Changing an antibody Fv against a Rhodobacterales Omp19 domain protein

The surface this antibody covers is a set of strands rich in aromatic side chains and leucines, bordered by acidic and glycine-rich loops. It belongs to an alkaline proteinase inhibitor/outer membrane lipoprotein Omp19 domain-containing protein from Rhodobacterales.

Target sequence: MRALLLLLTLATPVRAQDAITADEFQAHVEGRTLTYGAPGQPPYGIEHYFPNRRVIWAFLGSDDCLEGTWHAKGPPESPAICFDYEDDLGPQCWRFFRDGDGLRAEFLGEGGGLTLYELKDEENGLVCGGVGV

Starting Fv: VH: QITLKESGPTLVKPTQTLTLTCTFSGFSLSTKGVGLSWIRQPPGKALEWLASIGRSGSGKNNPSLKSRLTVTKDTSKNQVVLTMTNMDPVDTATYYCARGARYAKNPFYEDVWGQGTLVTVSS VL: DIQMTQSPSSLSTSVGDRVTITCRASQGSSFYLAWYQQKPGKAPKLLIYAASNLQSGVASRFSGSGSGTDFTFTISSLQPEDVATYFCQQNFNDPLTFGQGTKLEIK

In silico complex, binder last:
């Protein structure tokens, strides 16, 4: 009886293989300040990730930062990572993927569209009015 | 529902000072990530950003207009005032106020506009 | 100042056709770009923000793409109500600047 190869012929969708879980996201981001943007372009924005799933986002050149939290939503194997910022404009949901040693984020808003890449900057501290970042 | 309406004179003589008021409802300029912009459009020409103001109240002006512009707000009245000195016939345009909103990870853009007011500068 | 150059300046095409409008920024602007629709005698309406994000309530036939200096706006299937002028706008650096516009007509 040889049913052994039936399980080996199942291919997972490329998107499902690339998506990271909430635990993998947290392990990658927690305690770090990550710069996001398009490869080869000036940074788009900077986010610092605190313990407790808290975040602070700043656009490049902005002295005003947005504090928020993130949570996971949907299937554990391909979650939406949703951010609730103090701007009170509703949650922003993204799907994260590995991109080399960094991350790629795809916006899950109506119509979709924006893809952000973790940029490999040597340093870019947040320049906010807030202390501790 | 968010609304914005421009009010002020529709005819101004050269060298006079233009004062326009934007009266808005359905949002507050005390909200982080929210601002208000003044943008004009000469007949048949491109849009030109004039000034923006947000929660801090410290406003930004288009450098090409130098010190001709002042933007101020009255949060208790839901109003923003644009003052433009030394008006000239080339300043004839439709003047708009628009809400700018900045979501985290999504930059500042003008998502709701007033209907605009045509200001004619003529002798 | 960042100059925004749109192409074409005008376009006449048929209902159901795919429409493509391009915008070139004189400096790399990352994703700091928006697209607006303006009908005659009306205020501009925001369609696309952050280069590719669809504004709430905007029809899914509208899309945007690009980053840096080269940006594209697309209508997948032109409808009669899409007759308008379309503008790109950068918000990477002050002063905020707009493209000169693309006038879209149905022949």
């Amino acid at each position: 009886m040889r049913a052994l190869l039936l399980l080996l012929t199942l291919a997972t969708p490329v998107r499902a293989q690339d998506a990271i879980t909430a635990d993998e996201f947290q392990a990658h981001v927690e305690g770090r300040t990550l710069t996001y943007g398009a490869p080869g372009q000036p940074p788009y924005g900077i986010e610092h990730y605190f313990p407790n799933r808290r975040v602070i986002w700043a656009f490049l050149g902005s002295d005003d930062c947005l504090e928020g939290t993130w949570h996971a939503k949907g299937p554990p194997e391909s979650p939406a990572i949703c951010f609730d910022y103090e701007d009170d404009l509703g949650p922003q949901c993204w799907r994260f993927f590995r991109d080399g040693d960094g991350l790629r984020a795809e916006f899950l808003g109506e119509g979709g569209g924006l893809t952000l890449y973790e940029l490999k900057d040597e340093e870019n501290g947040l320049v906010c009015g807030g202390v501790g970042v | 529902q968010i609304t914005l309406k421009e009010s002020g004179p529709t005819l101004v003589k050269p060298t006079q000072t233009l004062t326009l008021t934007c009266t808005f409802s359905g949002f507050s300029l005390s909200t982080k990530g929210v601002g208000l912009s003044w943008i004009r459009q000469p007949p048949g020409k491109a849009l030109e950003w004039l000034a923006s103001i947000g929660r801090s109240g410290s406003g930004k002006n288009n450098p090409s207009l130098k010190s001709r512009l002042t933007v101020t707000k009255d949060t208790s009245k839901n109003q923003v005032v644009l003052t433009m000195t030394n008006m000239d016939p080339v300043d004839t345009a439709t003047y708009y106020c628009a809400r700018g909103a900045r979501y985290a990870k999504n930059p500042f853009y003008e998502d709701v506009w007033g209907q605009g007011t045509l200001v004619t500068v003529s002798s | 100042d960042i100059q925004m150059t749109q192409s074409p300046s005008s376009l006449s095409t048929s209902v159901g056709d795919r429409v493509t409008i391009t915008c070139r920024a004189s400096q790399g602007s990352s994703f700091y770009l928006a697209w607006y629709q303006q009908k005659p005698g009306k205020a501009p309406k925001l369609l696309i923000y952050a280069a590719s994000n669809l504004q709430s309530g905007v029809a899914s036939r509208f899309s945007g793409s690009g980053s840096g200096t080269d940006f594209t706006f697309t209508i997948s299937s032109l409808q009669p109500e899409d007759v308008a002028t379309y503008f790109c706008q950068q918000n990477f650096n002050d002063p905020l600047t707009f493209g000169q516009g693309t006038k879209l007509e149905i022949k």

All structures and binding outcomes here are computed predictions, not assay results. Numbering is sequential along each chain. Antibody residues are marked heavy or light, and the others are the target's. Each candidate is built on and compared with the parent, the best design so far.

Swap in light Tyr32His and the binder ends up weaker in the prediction. The tyrosine rests against target Tyr44 and hydrogen-bonds to the backbones of Tyr44 and Leu60. The shorter histidine may not reach as far, though the variant has no reliable pose to check.

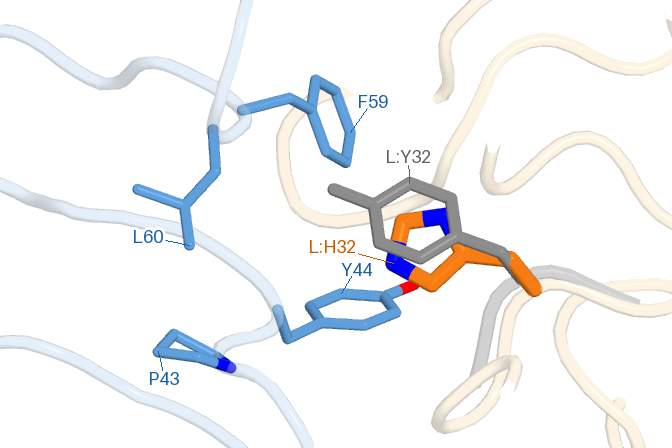
Light Tyr32His, with the old side chain gray, the new one orange, and target Pro43, Tyr44, Phe59 and Leu60 blue. Throughout, dashed lines are the polar contacts of just the one model drawn; the text follows the consensus of the predictions, so the two can differ.

Light Ser29Ile + light Phe31Trp is predicted to make a far worse binder. Light Ser29 only grazes target Gln41, whereas light Phe31 nestles among Gly37, Ala38, Tyr44 and Leu114 through Leu116. Tryptophan may overfill that space, but with paired changes and no dependable pose, the cause stays open.

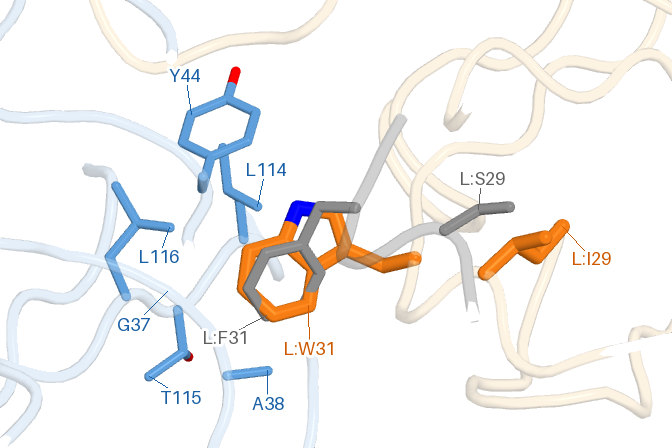
Light Ser29Ile + light Phe31Trp with target Gly37, Ala38, Tyr44 and Leu114 through Leu116.

The light Ser30Phe variant's modelled binding falls far short of the parent's. Serine hydrogen-bonds to the backbone of target Pro42, which a phenyl ring cannot do. Losing that bond or adding bulk could be responsible, although the new pose is uncertain.

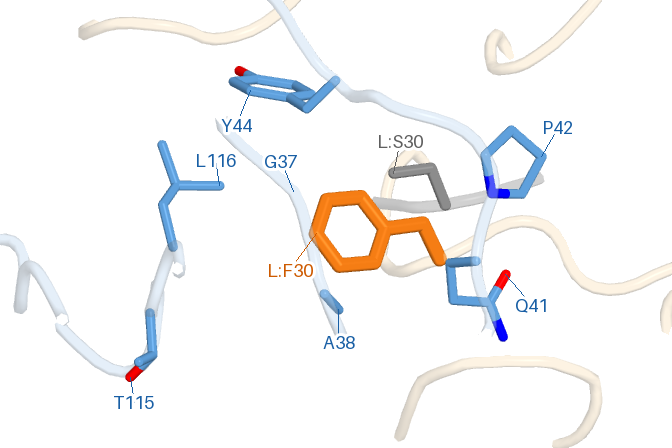
Light Ser30Phe with target Ala38, Gln41, Pro42 and Tyr44.

Heavy Ala104Gly improves predicted binding, and this candidate becomes the parent. In CDR-H3, the alanine touches target Trp57, Leu66 and Tyr85 while its backbone bonds to Asp87 and Gln92. Glycine only brushes them, but the backbones of heavy Tyr103 and heavy Lys105 now bond to Gln92, as heavy Asn106 lets go of it. Glycine's flexibility probably helps the loop settle.

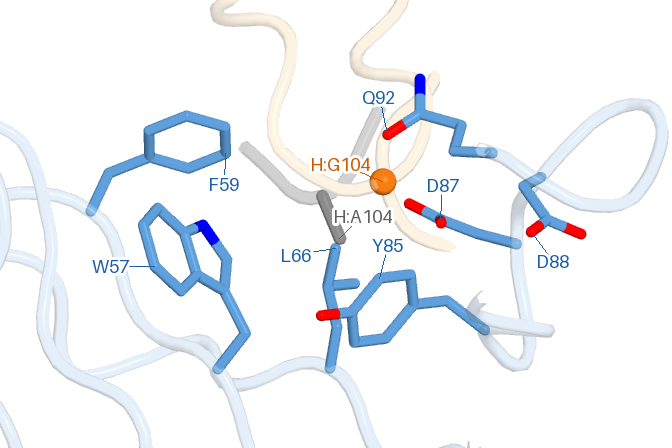
Heavy Ala104Gly with target Trp57, Leu66, Tyr85, Asp87 and Gln92.

It seems from the model that heavy Asn106Ile + light Asn53Val binds more strongly than the parent, so both changes carry forward. Light position 53 gives up a hydrogen bond to the target Leu114 backbone, keeps touching Phe107, and adds packing against Gly111 and Leu114. Heavy position 106 makes only glancing contact before and after. Nonpolar side chains plausibly suit this greasy patch, but neither change can take sole credit.

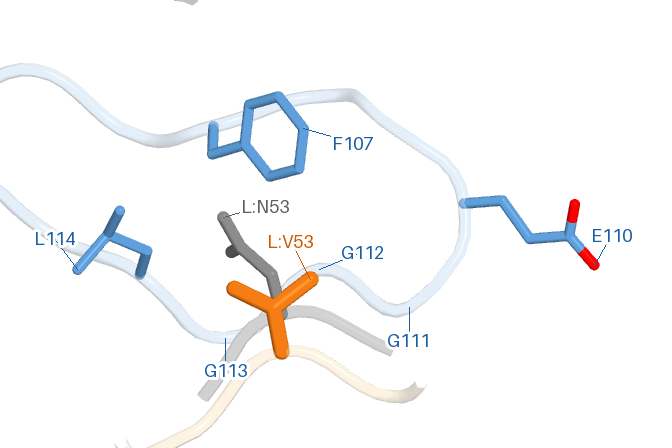
Light Asn53Val with target Phe107, Gly111 and Leu114.

Swap in heavy Arg102Asn + heavy Gly104Phe and predicted binding ends up far weaker. The phenylalanine gains extensive contact, including target Trp57, Phe83 and Tyr85. However, the arginine's salt bridge to Asp64 disappears, as do the flanking backbone bonds to Gln92. The added packing apparently cannot repay those losses.

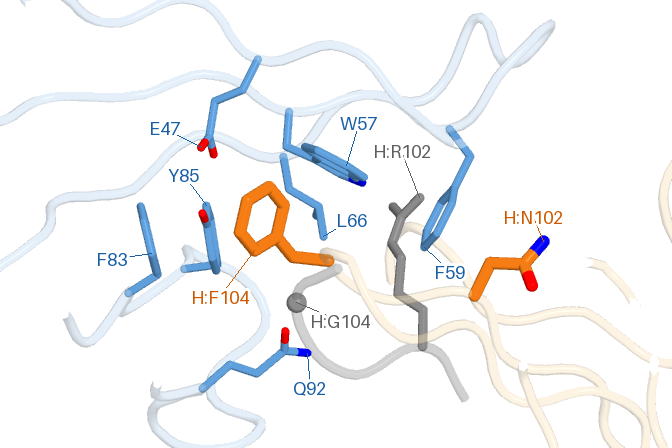
Heavy Arg102Asn + heavy Gly104Phe with target Trp57, Phe59, Phe83, Tyr85 and Gln92.

Heavy Thr31Tyr + heavy Gly104Thr + light Tyr32Met + light Leu54Tyr is expected to be a much worse binder. The new tyrosines lie against the target's Asp87 and Glu110 loops, and the new threonine bonds to Asp87 and Gln92. Meanwhile, methionine drops the hydrogen bonds to Tyr44 and Leu60, and heavy Arg102 loses Asp64, which may outweigh the gains.

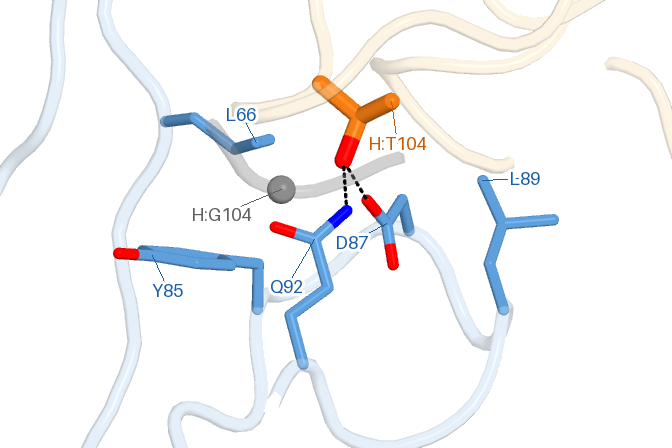
Heavy Gly104Thr with target Asp87, Leu89 and Gln92.

The light Ser30Trp variant underperforms the parent in computed binding. Tryptophan reaches target Ala38 but forfeits the Pro42 hydrogen bond, while light Phe31 loses Gly37 and light Tyr32 loses Leu60. As with phenylalanine, a large ring seems a poor substitute for this small hydroxyl.

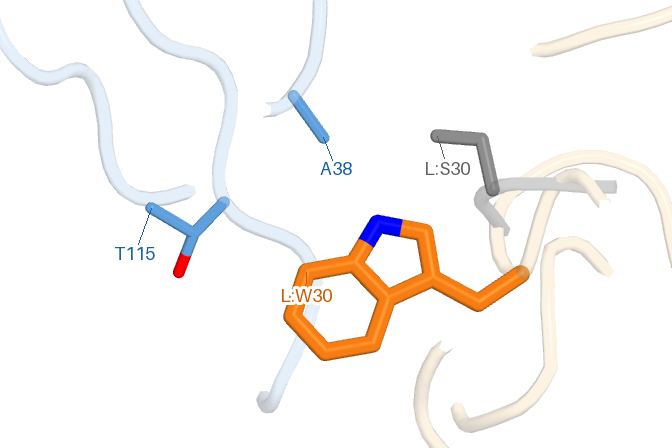
Light Ser30Trp with target Ala38 and Thr115, the old binder overlaid on the new pose.

Heavy Arg102Lys + heavy Ile106Asn + light Ser30Pro + light Tyr32Gly severely impairs predicted binding. Lysine keeps the charge but not the salt bridge to target Asp64, and the asparagine remains marginal. Proline and glycine remove the CDR-L1 hydrogen bonds to Pro42, Tyr44 and Leu60. The whole pose also shifts, making blame hard to assign.

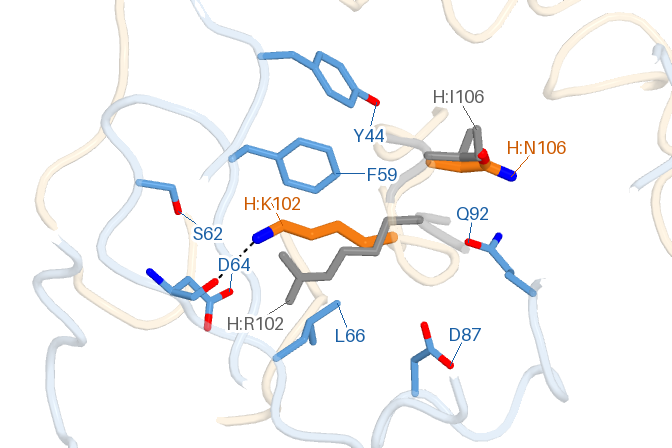
Heavy Arg102Lys + heavy Ile106Asn with target Tyr44, Phe59, Asp64 and Gln92.

It seems that heavy Gly35Ser + heavy Ala101Leu + heavy Tyr103Lys + light Tyr32His binds more strongly in the model, and it becomes the parent. The leucine adds contact with target Leu89, and the lysine hydrogen-bonds to the backbones of Leu89 and Pro91, in an acidic loop that may welcome its charge. Heavy position 35 stays out of steady contact. Histidine retains only packing against Tyr44, and light Ser30 loses its Pro42 bond. Since histidine alone is unfavorable in the starting design, the other changes may be compensating for it.

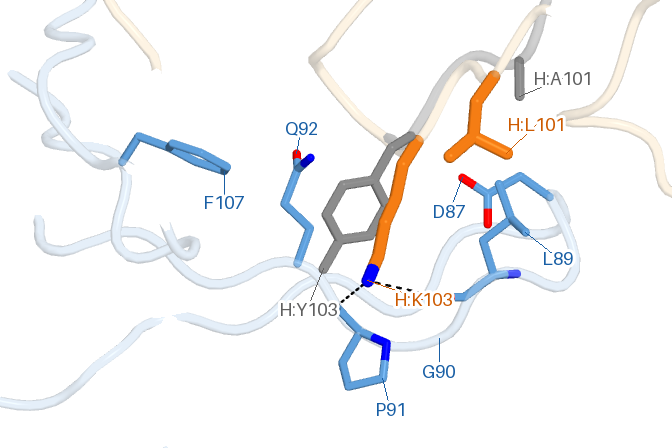
Heavy Ala101Leu + heavy Tyr103Lys with target Asp87 and Leu89 through Gln92.

Swap in heavy Gly33Val + heavy Gly104Ile + heavy Ile106Gln + light Leu54Arg and the predicted binder ends up far weaker. Replacing the glycines trades their backbone bonds to target Asp87 for packing, and heavy Lys103 loses its bonds to Leu89 and Pro91. The glutamine exchanges Phe107 contact for a backbone bond to Tyr44, while light position 54 still meets Gly111. A loosened hold on the acidic loop is a plausible cause.

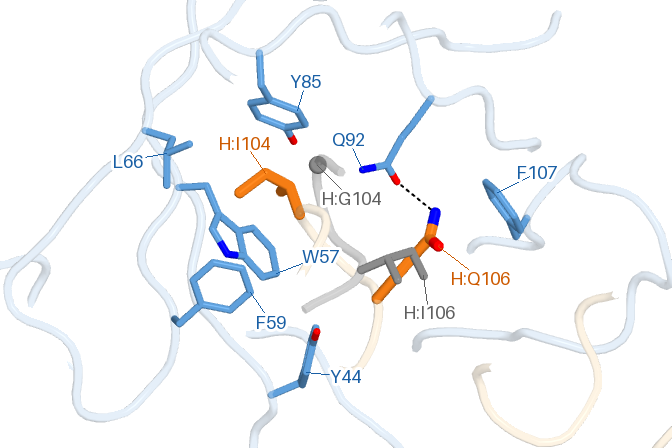
Heavy Gly104Ile + heavy Ile106Gln with target Tyr44, Trp57, Tyr85, Gln92 and Phe107.

Heavy Gly104Ala + light Phe92Leu is predicted to give a worse binder. Alanine regains target Trp57 and Tyr85, but its backbone bonds to Gln92 instead of Asp87, and heavy Arg102 loses its salt bridge. Leucine gives up the phenylalanine's contact with Pro42. Either change could be responsible.

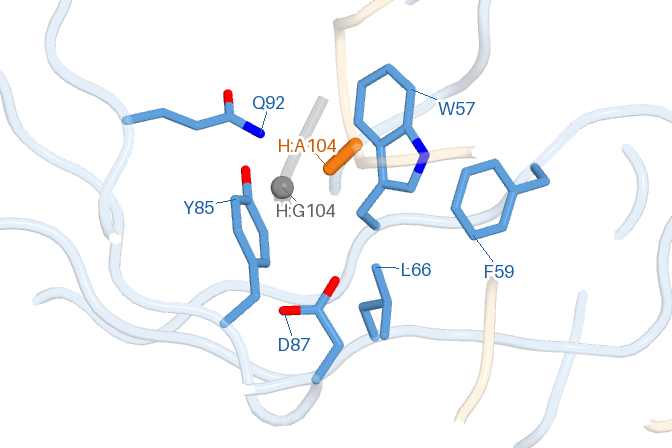
Heavy Gly104Ala with target Trp57, Tyr85, Asp87 and Gln92.

The heavy Thr31Ser + light Ser52Glu variant's modelled binding roughly parallels that of the parent, which stays. Heavy position 31 trades packing against target Asp88 and Leu89 for a bond to the Asp87 backbone. The glutamate loses serine's bond to Gly113 and merely skims that loop. These effects may be small, or may cancel.

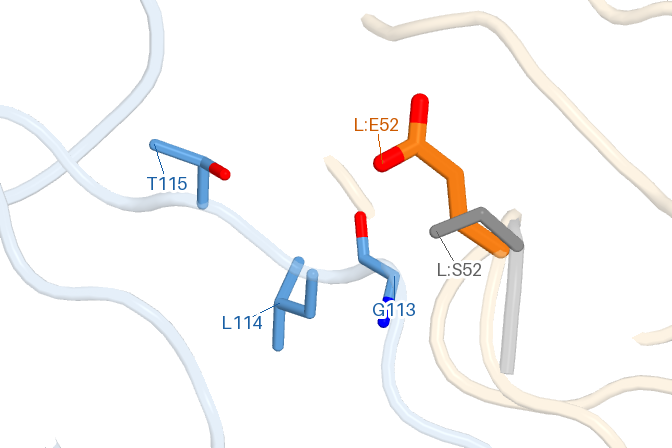
Light Ser52Glu with target Gly113, Leu114 and Thr115.

Heavy Lys32Phe + heavy Pro107Met sharply reduces predicted binding. Phenylalanine lies against target Leu66 and Glu86 but cannot reproduce lysine's salt bridge to Asp64 or its bond to the Cys65 backbone. Methionine keeps proline's contacts with Tyr44 and Phe59, yet may leave CDR-H3 less rigid. Lost charge and a looser loop could each contribute.

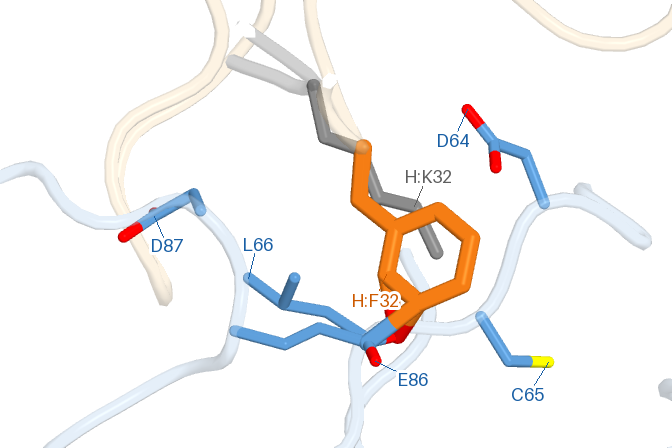
Heavy Lys32Phe with target Asp64, Cys65, Leu66 and Glu86.

The best design overall carries heavy Gly35Ser + heavy Ala101Leu + heavy Tyr103Lys + heavy Ala104Gly + heavy Asn106Ile + light Tyr32His + light Asn53Val. It is predicted to bind far better than the start, with a confidently modelled interface.

Final Fv: VH: QITLKESGPTLVKPTQTLTLTCTFSGFSLSTKGVSLSWIRQPPGKALEWLASIGRSGSGKNNPSLKSRLTVTKDTSKNQVVLTMTNMDPVDTATYYCARGLRKGKIPFYEDVWGQGTLVTVSS VL: DIQMTQSPSSLSTSVGDRVTITCRASQGSSFHLAWYQQKPGKAPKLLIYAASVLQSGVASRFSGSGSGTDFTFTISSLQPEDVATYFCQQNFNDPLTFGQGTKLEIK

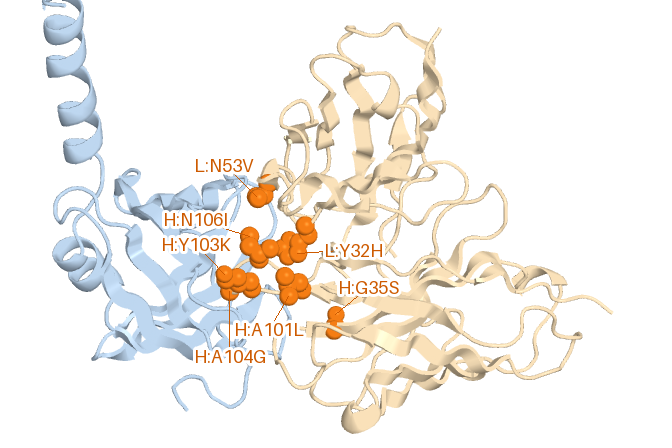
The final complex, with the target pale blue, the binder pale orange, and side chains that differ from the start as orange spheres.

The predictions favor an interface centered on CDR-H3. Heavy Lys105, never varied, pairs with target Glu47 and lies against Trp57 and Trp94. Beside it, heavy position 104 does best as glycine, the only improvement isolated by a single change. Every candidate that enlarges it again fares worse, though always alongside other changes. Positive side chains appear to suit the acidic loops, with heavy Lys32 and heavy Arg102 at Asp64, and heavy Lys103 along Leu89 to Pro91.

Nonpolar residues are favored, in combination, at heavy 101 against target Leu89 and at heavy 106 and light 53 against Phe107. Around Tyr44, the predictions support keeping heavy Pro107, light Phe31 and a small serine at light 30. They argue against aromatic rings at light 30, and against gaining packing at the expense of salt bridges and backbone hydrogen bonds.